Scientist: The target is the UPF0250 protein H0V34_15105, from a Gammaproteobacteria bacterium: MTDDVQTESALKFPCDFPIKIVGHAKGHLREKVVEIIGHHVEELPDTAVTSRFSRHGKYESITAVVPASSRRQLDDIYREISACQSVIMAI

The starting binder is a nanobody, numbered sequentially along its chain: QVQLQESGGGLVQPGGSLRLSCAASGTSFDGYVMGWYRQAPGKERELVASILGDGETFYAESVEGRFTISRDNVKNTLYLQMNSLKPEDTAMYYCRDFESGSWGQGTQVTVSS

Here is the predicted structure of the unmutated complex.
């Protein structure tokens, strides 16, 4: 097998991959997410990142549509996002 | 603190379906962020589905359209409906309470022809 990505998922690269992040509302989540993704991709337009808050303002939910070139790149992004203390989950 | 117990795993053929349950005890999980993870042999645990306190749901790209997370606050139970199962879905499945960080003990799902 020449590419392990297809064994673990049906993703074909390159693609625009939506990463969904939930974190604490006062953790500067959007800024952190944009910074982290910028370590792995050259350009992420502002329109690729949307944010909303939960009903009681406790959580912030972010969707970042990432121009991903490989499964390894995505895994590295998830790992770095998940290590952020303000992040509850990335999916 | 909530205590979690998964059930509903088993052996299923490709294309089949399973419904996992995660019974929570100790306190109500109403309003909690909850999720399902899976771990295949030799791989890291990955989040496949989550549900926020307001009922909004999120899915990993690899399972979107096939898996559905839900909860029943009366039964204090989290569910994962898994349809169109594939061999790559084979894993130990865990539920997680993101408020406390608690994990269940896991339930095995095996998809094999």
């Amino acid at each position: 097998m020449t590419d392990d990505v297809q064994t673990e998922s049906a993703l074909k690269f390159p693609c625009d991959f939506p990463i969904k992040i939930v974190g604490h509302a006062k953790g500067h989540l959007r800024e952190k997410v944009v910074e982290i993704i910028g370590h792995h991709v050259e350009e992420l337009p502002d329109t690729a990142v949307t944010s909303r808050f939960s009903r009681h303002g406790k959580y912030e939910s972010i969707t970042a549509v990432v121009p991903a070139s490989s499964r390894r790149q995505l895994d590295d992004i998830y790992r770095e996002i998940s290590a952020c203390q303000s992040v509850i989950m990335a999916i | 603190q909530v205590q979690l117990q998964e059930s509903g795993g088993g052996l299923v053929q490709p294309g089949g379906s399973l419904r996992l349950s995660c019974a929570a005890s100790g306190t109500s999980f109403d309003g909690y962020v909850m999720g399902w993870y899976r771990q295949a042999p030799g791989k890291e645990r990955e989040l496949v589905a989550s549900i926020l306190g307001d009922g909004e749901t999120f899915y990993a790209e690899s399972v979107e359209g096939r898996f559905t997370i839900s909860r029943d606050n009366v039964k204090n139970t989290l569910y994962l409906q898994m349809n169109s199962l594939k061999p790559e879905d084979t894993a130990m499945y865990y539920c997680r309470d993101f408020e406390s960080g608690s994990w269940g003990q896991g339930t095995q799902v095996t998809v094999s022809s």

Where does it sit?

Colleague: On the target's strands, around K20, V22, R52, Y59, S61, I88, M89 and I91, and beside a loop holding R55 and K58. Every structure and effect here is computed by a prediction model, and none is measured. Each round is compared with the template, the best design so far.

Scientist: If the binder carried F98Y in CDR3, would its predicted binding get stronger?

Colleague: No, it would weaken. F98 rests against the target's I88 and M89, and with tyrosine the model finds no reliable pose. The added hydroxyl may be poorly suited to that greasy patch.

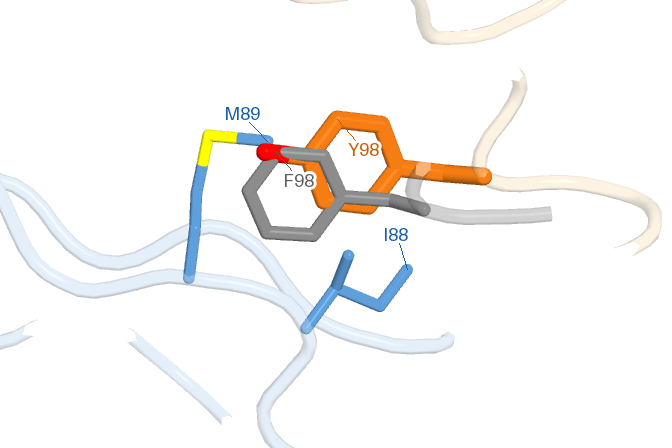
F98Y beside target I88 and M89, with the old side chain gray, the new one orange and target residues blue. In every panel, a dashed line is a polar contact in that particular model; only those that persist from model to model count as bonds in the text.

Scientist: Would V33Y in CDR1 with F58L in CDR2 hurt the modelled binding?

Colleague: Yes, it's predicted to hurt badly. Binder V33 lies against target Y59, while F58 covers target V22, S61 and M89. The variant can't be placed with confidence. One side chain grows and the other shrinks, and this round can't separate their effects.

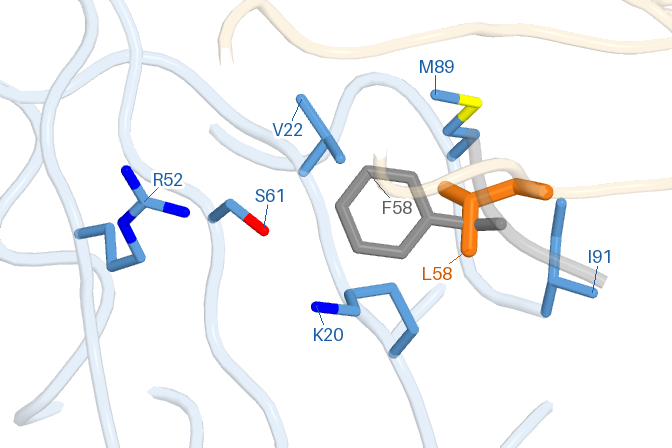
F58L with target V22, S61 and M89.

Scientist: Is D54N in CDR2 a neutral change for predicted binding?

Colleague: No, it's strongly detrimental in the model. D54 only grazes target R55, yet asparagine leaves the pose uncertain. Losing a negative charge near the target's arginines might matter, though so faint a contact hardly explains the size of the drop.

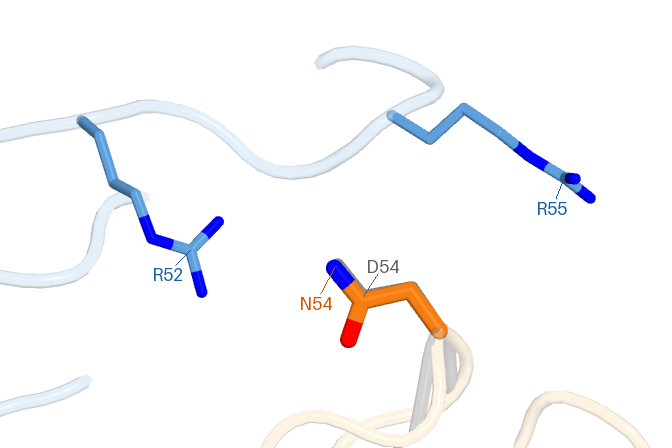
D54N overlaid on the template's pose, near target R52 and R55.

Scientist: In the model, does L52P in CDR2 tighten or loosen the complex?

Colleague: It loosens it greatly. Binder L52 packs against target V22, and no dependable pose remains with proline. Proline has less reach and restricts the backbone, so it may both forfeit that contact and distort the loop.

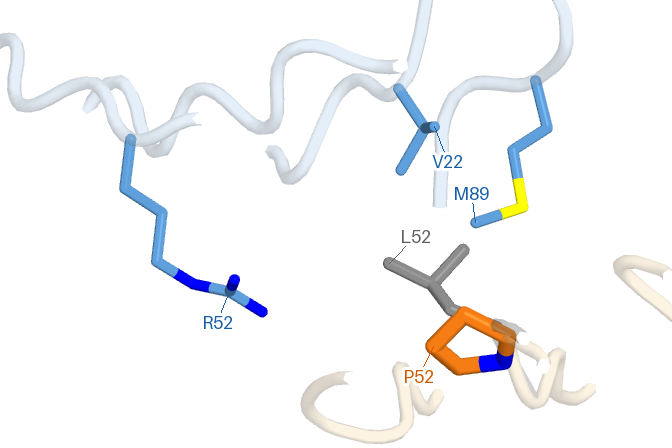
L52P overlaid on the template's pose, near target V22, R52 and M89.

Scientist: Is the predicted effect of E56D in CDR2 with F98E positive, negative or null?

Colleague: Strongly negative. Binder E56 forms a salt bridge with target R52, and F98 covers target I88 and M89. The variant's placement is unresolved. Aspartate may be too short for the bridge, and glutamate brings charge to a hydrophobic surface. Either could be responsible.

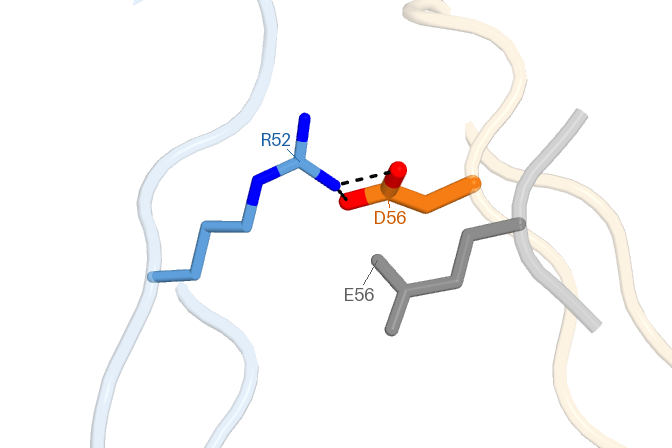
E56D beside target R52.

Scientist: If the binder carried D54I and Y59I, both in CDR2, would predicted binding strengthen?

Colleague: No, it would weaken. Binder D54 brushes target R55, and the binder's own Y59 brushes target K20 and I91. The pair gives no trustworthy pose. Position 54 again loses its charge, but the second substitution clouds that reading.

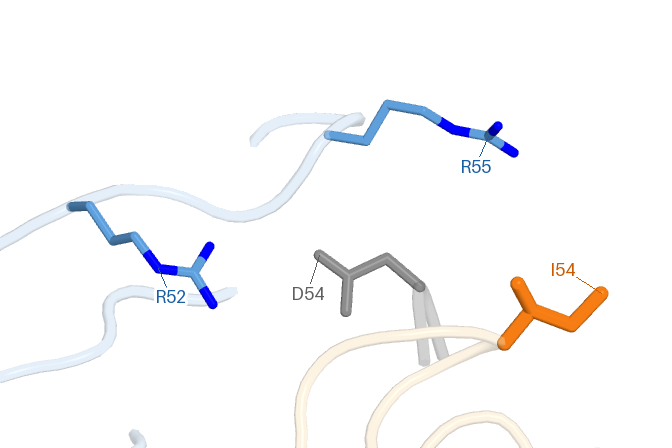
D54I overlaid on the template's pose, near target R52 and R55.

Scientist: Would Y59T with F98W hurt how the binder sticks in the model?

Colleague: Yes, it's predicted to hurt. Binder T59 makes no lasting contact where tyrosine grazed target K20 and I91. W98 still meets target I88 and M89, but the pose shifts. The larger ring may push the binder aside, though it can't be blamed alone.

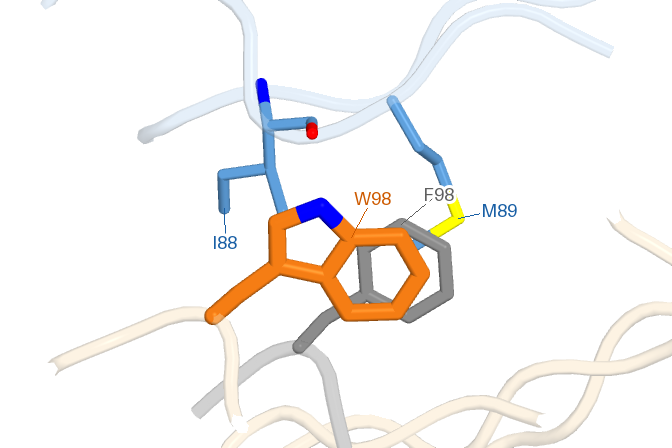
F98W against target I88 and M89.

Scientist: Is F58L by itself neutral for predicted binding?

Colleague: Yes, about neutral, so the starting design remains the template. Leucine keeps target V22 but gives up S61 and M89, without evident cost. That points to V33Y, alone or in combination, as the trouble in round two.

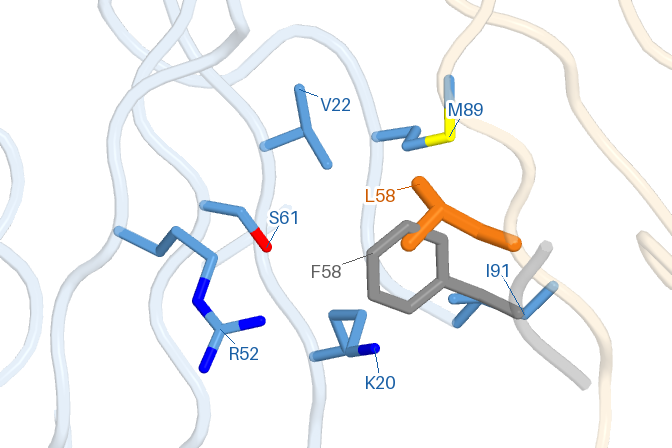
F58L near target V22, S61 and M89.

Scientist: In the model, does F98I tighten or loosen the complex?

Colleague: It tightens it, and this becomes the template. Isoleucine packs against target I88 and M89 as phenylalanine does, and binder D54 gains a hydrogen bond to the backbone of target R55. A smaller, branched hydrophobic side chain may fit this patch better and let the binder settle.

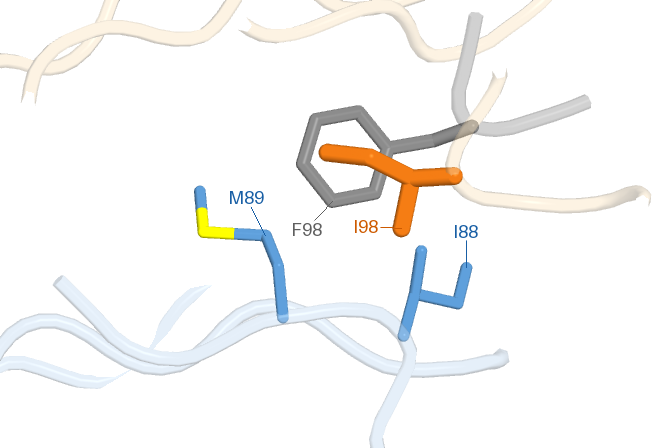
F98I against target I88 and M89.

Scientist: With I98 in place, is the predicted effect of F58L positive, negative or null?

Colleague: Negative, so F58 stays. Its ring now spans target K20, V22, S61 and M89, while leucine reaches only K20. The same substitution is tolerated in round eight, where leucine still holds V22, so the ring's value seems to depend on how the binder is seated.

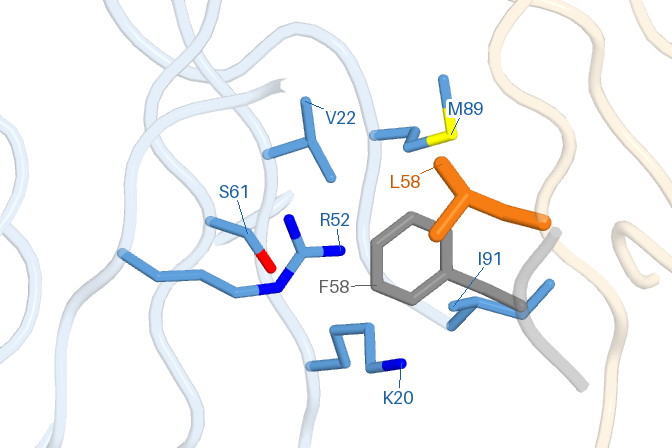
F58L near target K20, V22, S61 and M89.

Scientist: If the binder carried G31R in CDR1, would predicted binding get stronger?

Colleague: No, it would stay about the same, and the template keeps glycine. Both residues only skim target K58 and Y59. The long arginine side chain probably points toward solvent.

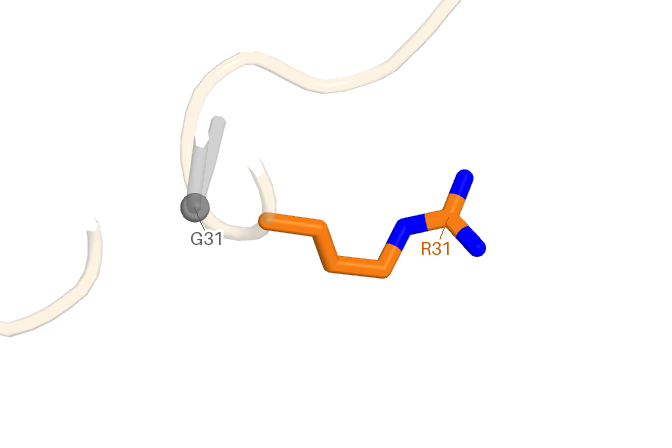
G31R, with no target residue close enough to be drawn.

Scientist: Would V33F with E99F in CDR3 hurt the modelled binding?

Colleague: Yes, it's predicted to hurt a great deal. Binder V33 nestles against target Y59 and I88, which E99 touches lightly. With two new rings, the model can't settle on a pose. Crowding is plausible, and it echoes V33Y, but neither aromatic substitution at 33 appears alone.

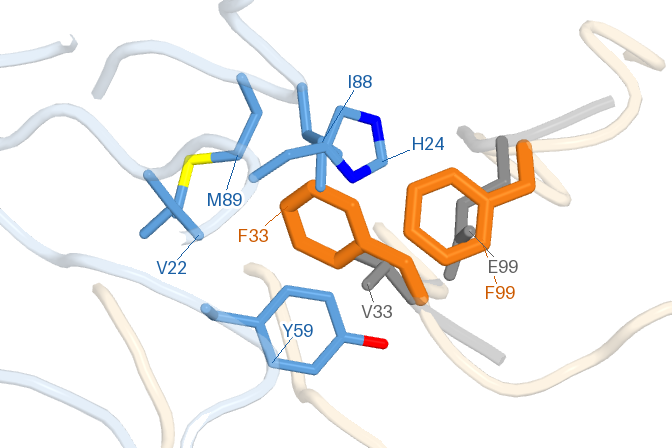
V33F and E99F overlaid on the template's pose, near target H24, Y59 and I88.

Scientist: Is G53P in CDR2 neutral as far as predicted binding goes?

Colleague: No, it's beneficial in the model and joins the template. Glycine hardly reaches target Y59, whereas proline packs against it, and binder E99 now does too. Proline rings sit well on aromatic faces, and this one may also stiffen the loop in a useful shape.

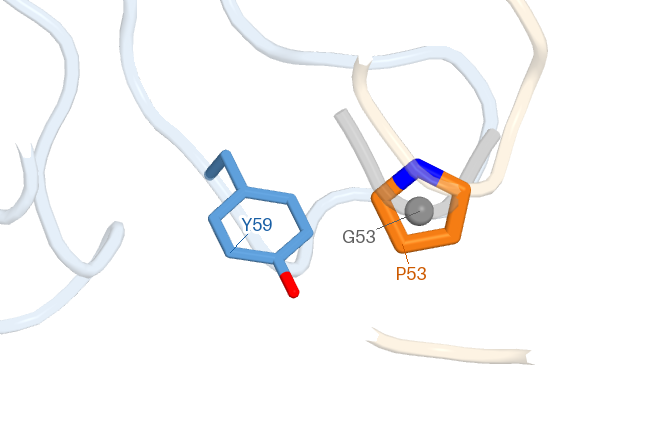
G53P beside target Y59.

Scientist: In the model, do L52Y and E56N together tighten or loosen the complex?

Colleague: They loosen it sharply. Binder L52 lies against target V22 and E56 pairs with target R52, while the variant has no convincing pose. Tyrosine may be too bulky, and uncharged asparagine can't form a salt bridge. Their shares are unknown.

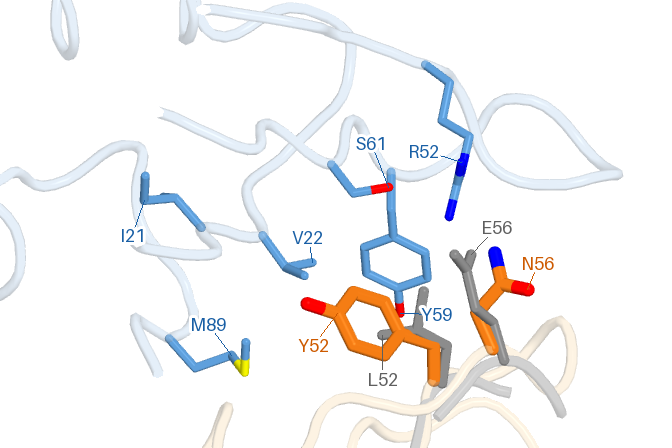
L52Y and E56N overlaid on the template's pose, near target V22, R52 and Y59.

Scientist: Is the predicted effect of G31L with L52W positive, negative or null?

Colleague: Strongly negative. In the template, the backbone of binder G31 hydrogen bonds to target K58, and L52 meets target V22. The variant's pose is uncertain. Since position 31 tolerates arginine on an earlier template, an oversized tryptophan is the likelier cause, though that is an inference.

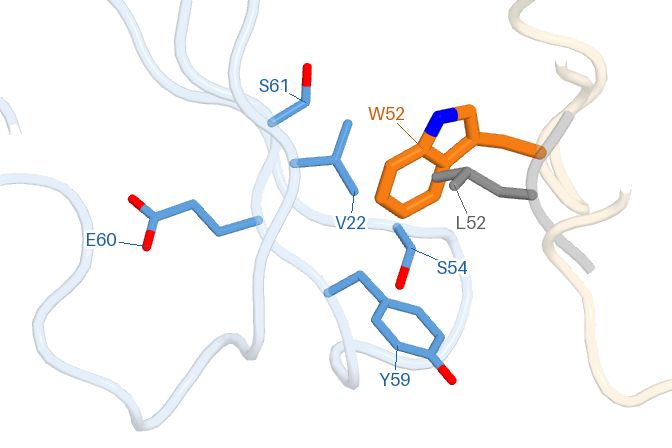
L52W near target V22, Y59 and S61.

Scientist: If the binder carried Y32T in CDR1 and T57A in CDR2, would predicted binding get stronger?

Colleague: Yes, it would, and both enter the template. Binder position 32 only grazes target Y59 before and after, and position 57 has no steady contact either way. A hydrogen bond from binder D54's backbone to target R55 is even lost. The contacts don't explain the gain, and neither substitution can take the credit alone.

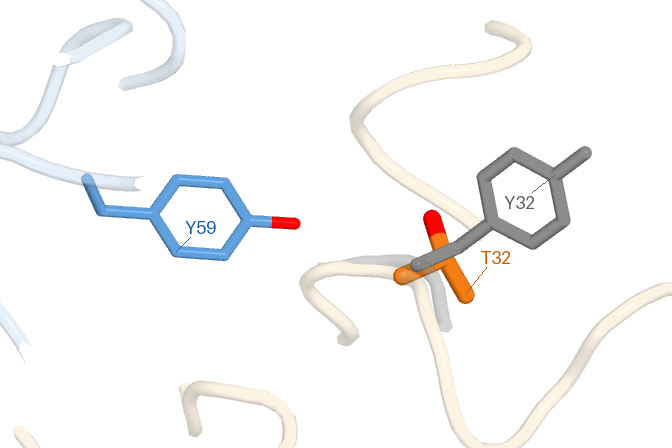
Y32T near target Y59.

Scientist: Which design comes out best overall?

Colleague: The one carrying Y32T, G53P, T57A and F98I. It has a confidently modelled interface and is predicted to bind far better than the start.

Its sequence is: QVQLQESGGGLVQPGGSLRLSCAASGTSFDGTVMGWYRQAPGKERELVASILPDGEAFYAESVEGRFTISRDNVKNTLYLQMNSLKPEDTAMYYCRDIESGSWGQGTQVTVSS

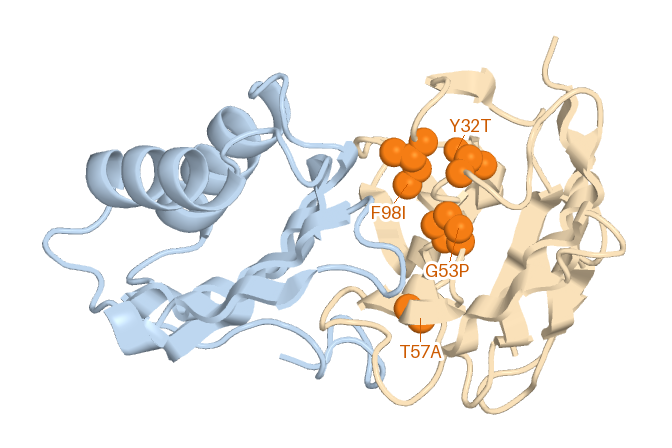
The final complex, with the target pale blue, the binder pale orange and side chains that differ from the start as orange spheres.

Scientist: So what does this target want from a binder?

Colleague: The predictions favor hydrophobic side chains of well-matched size across its strands. That means isoleucine at binder position 98 against target I88 and M89, leucine at 52 against V22, and phenylalanine at 58 spanning K20, V22, S61 and M89. Target Y59 is surrounded by binder V33, P53 and E99, with a backbone hydrogen bond from G31. Framework residues L47 and A60 cover target I91.

Around that core, the favored design sets acidic residues against basic ones. Binder E56 pairs with target R52 and E64 with K20, while D54's side chain hydrogen bonds to the backbone of R55. It also has small residues at 32 and 57, for reasons that remain unclear.

The predictions argue against tyrosine at binder position 98, proline at 52, asparagine at 54 and, once I98 is present, leucine at 58. With less certainty, because these come only in pairs, they disfavor aromatic rings at 33, 52 and 99, tryptophan or glutamate at 98, and replacing the binder's E56 or Y59.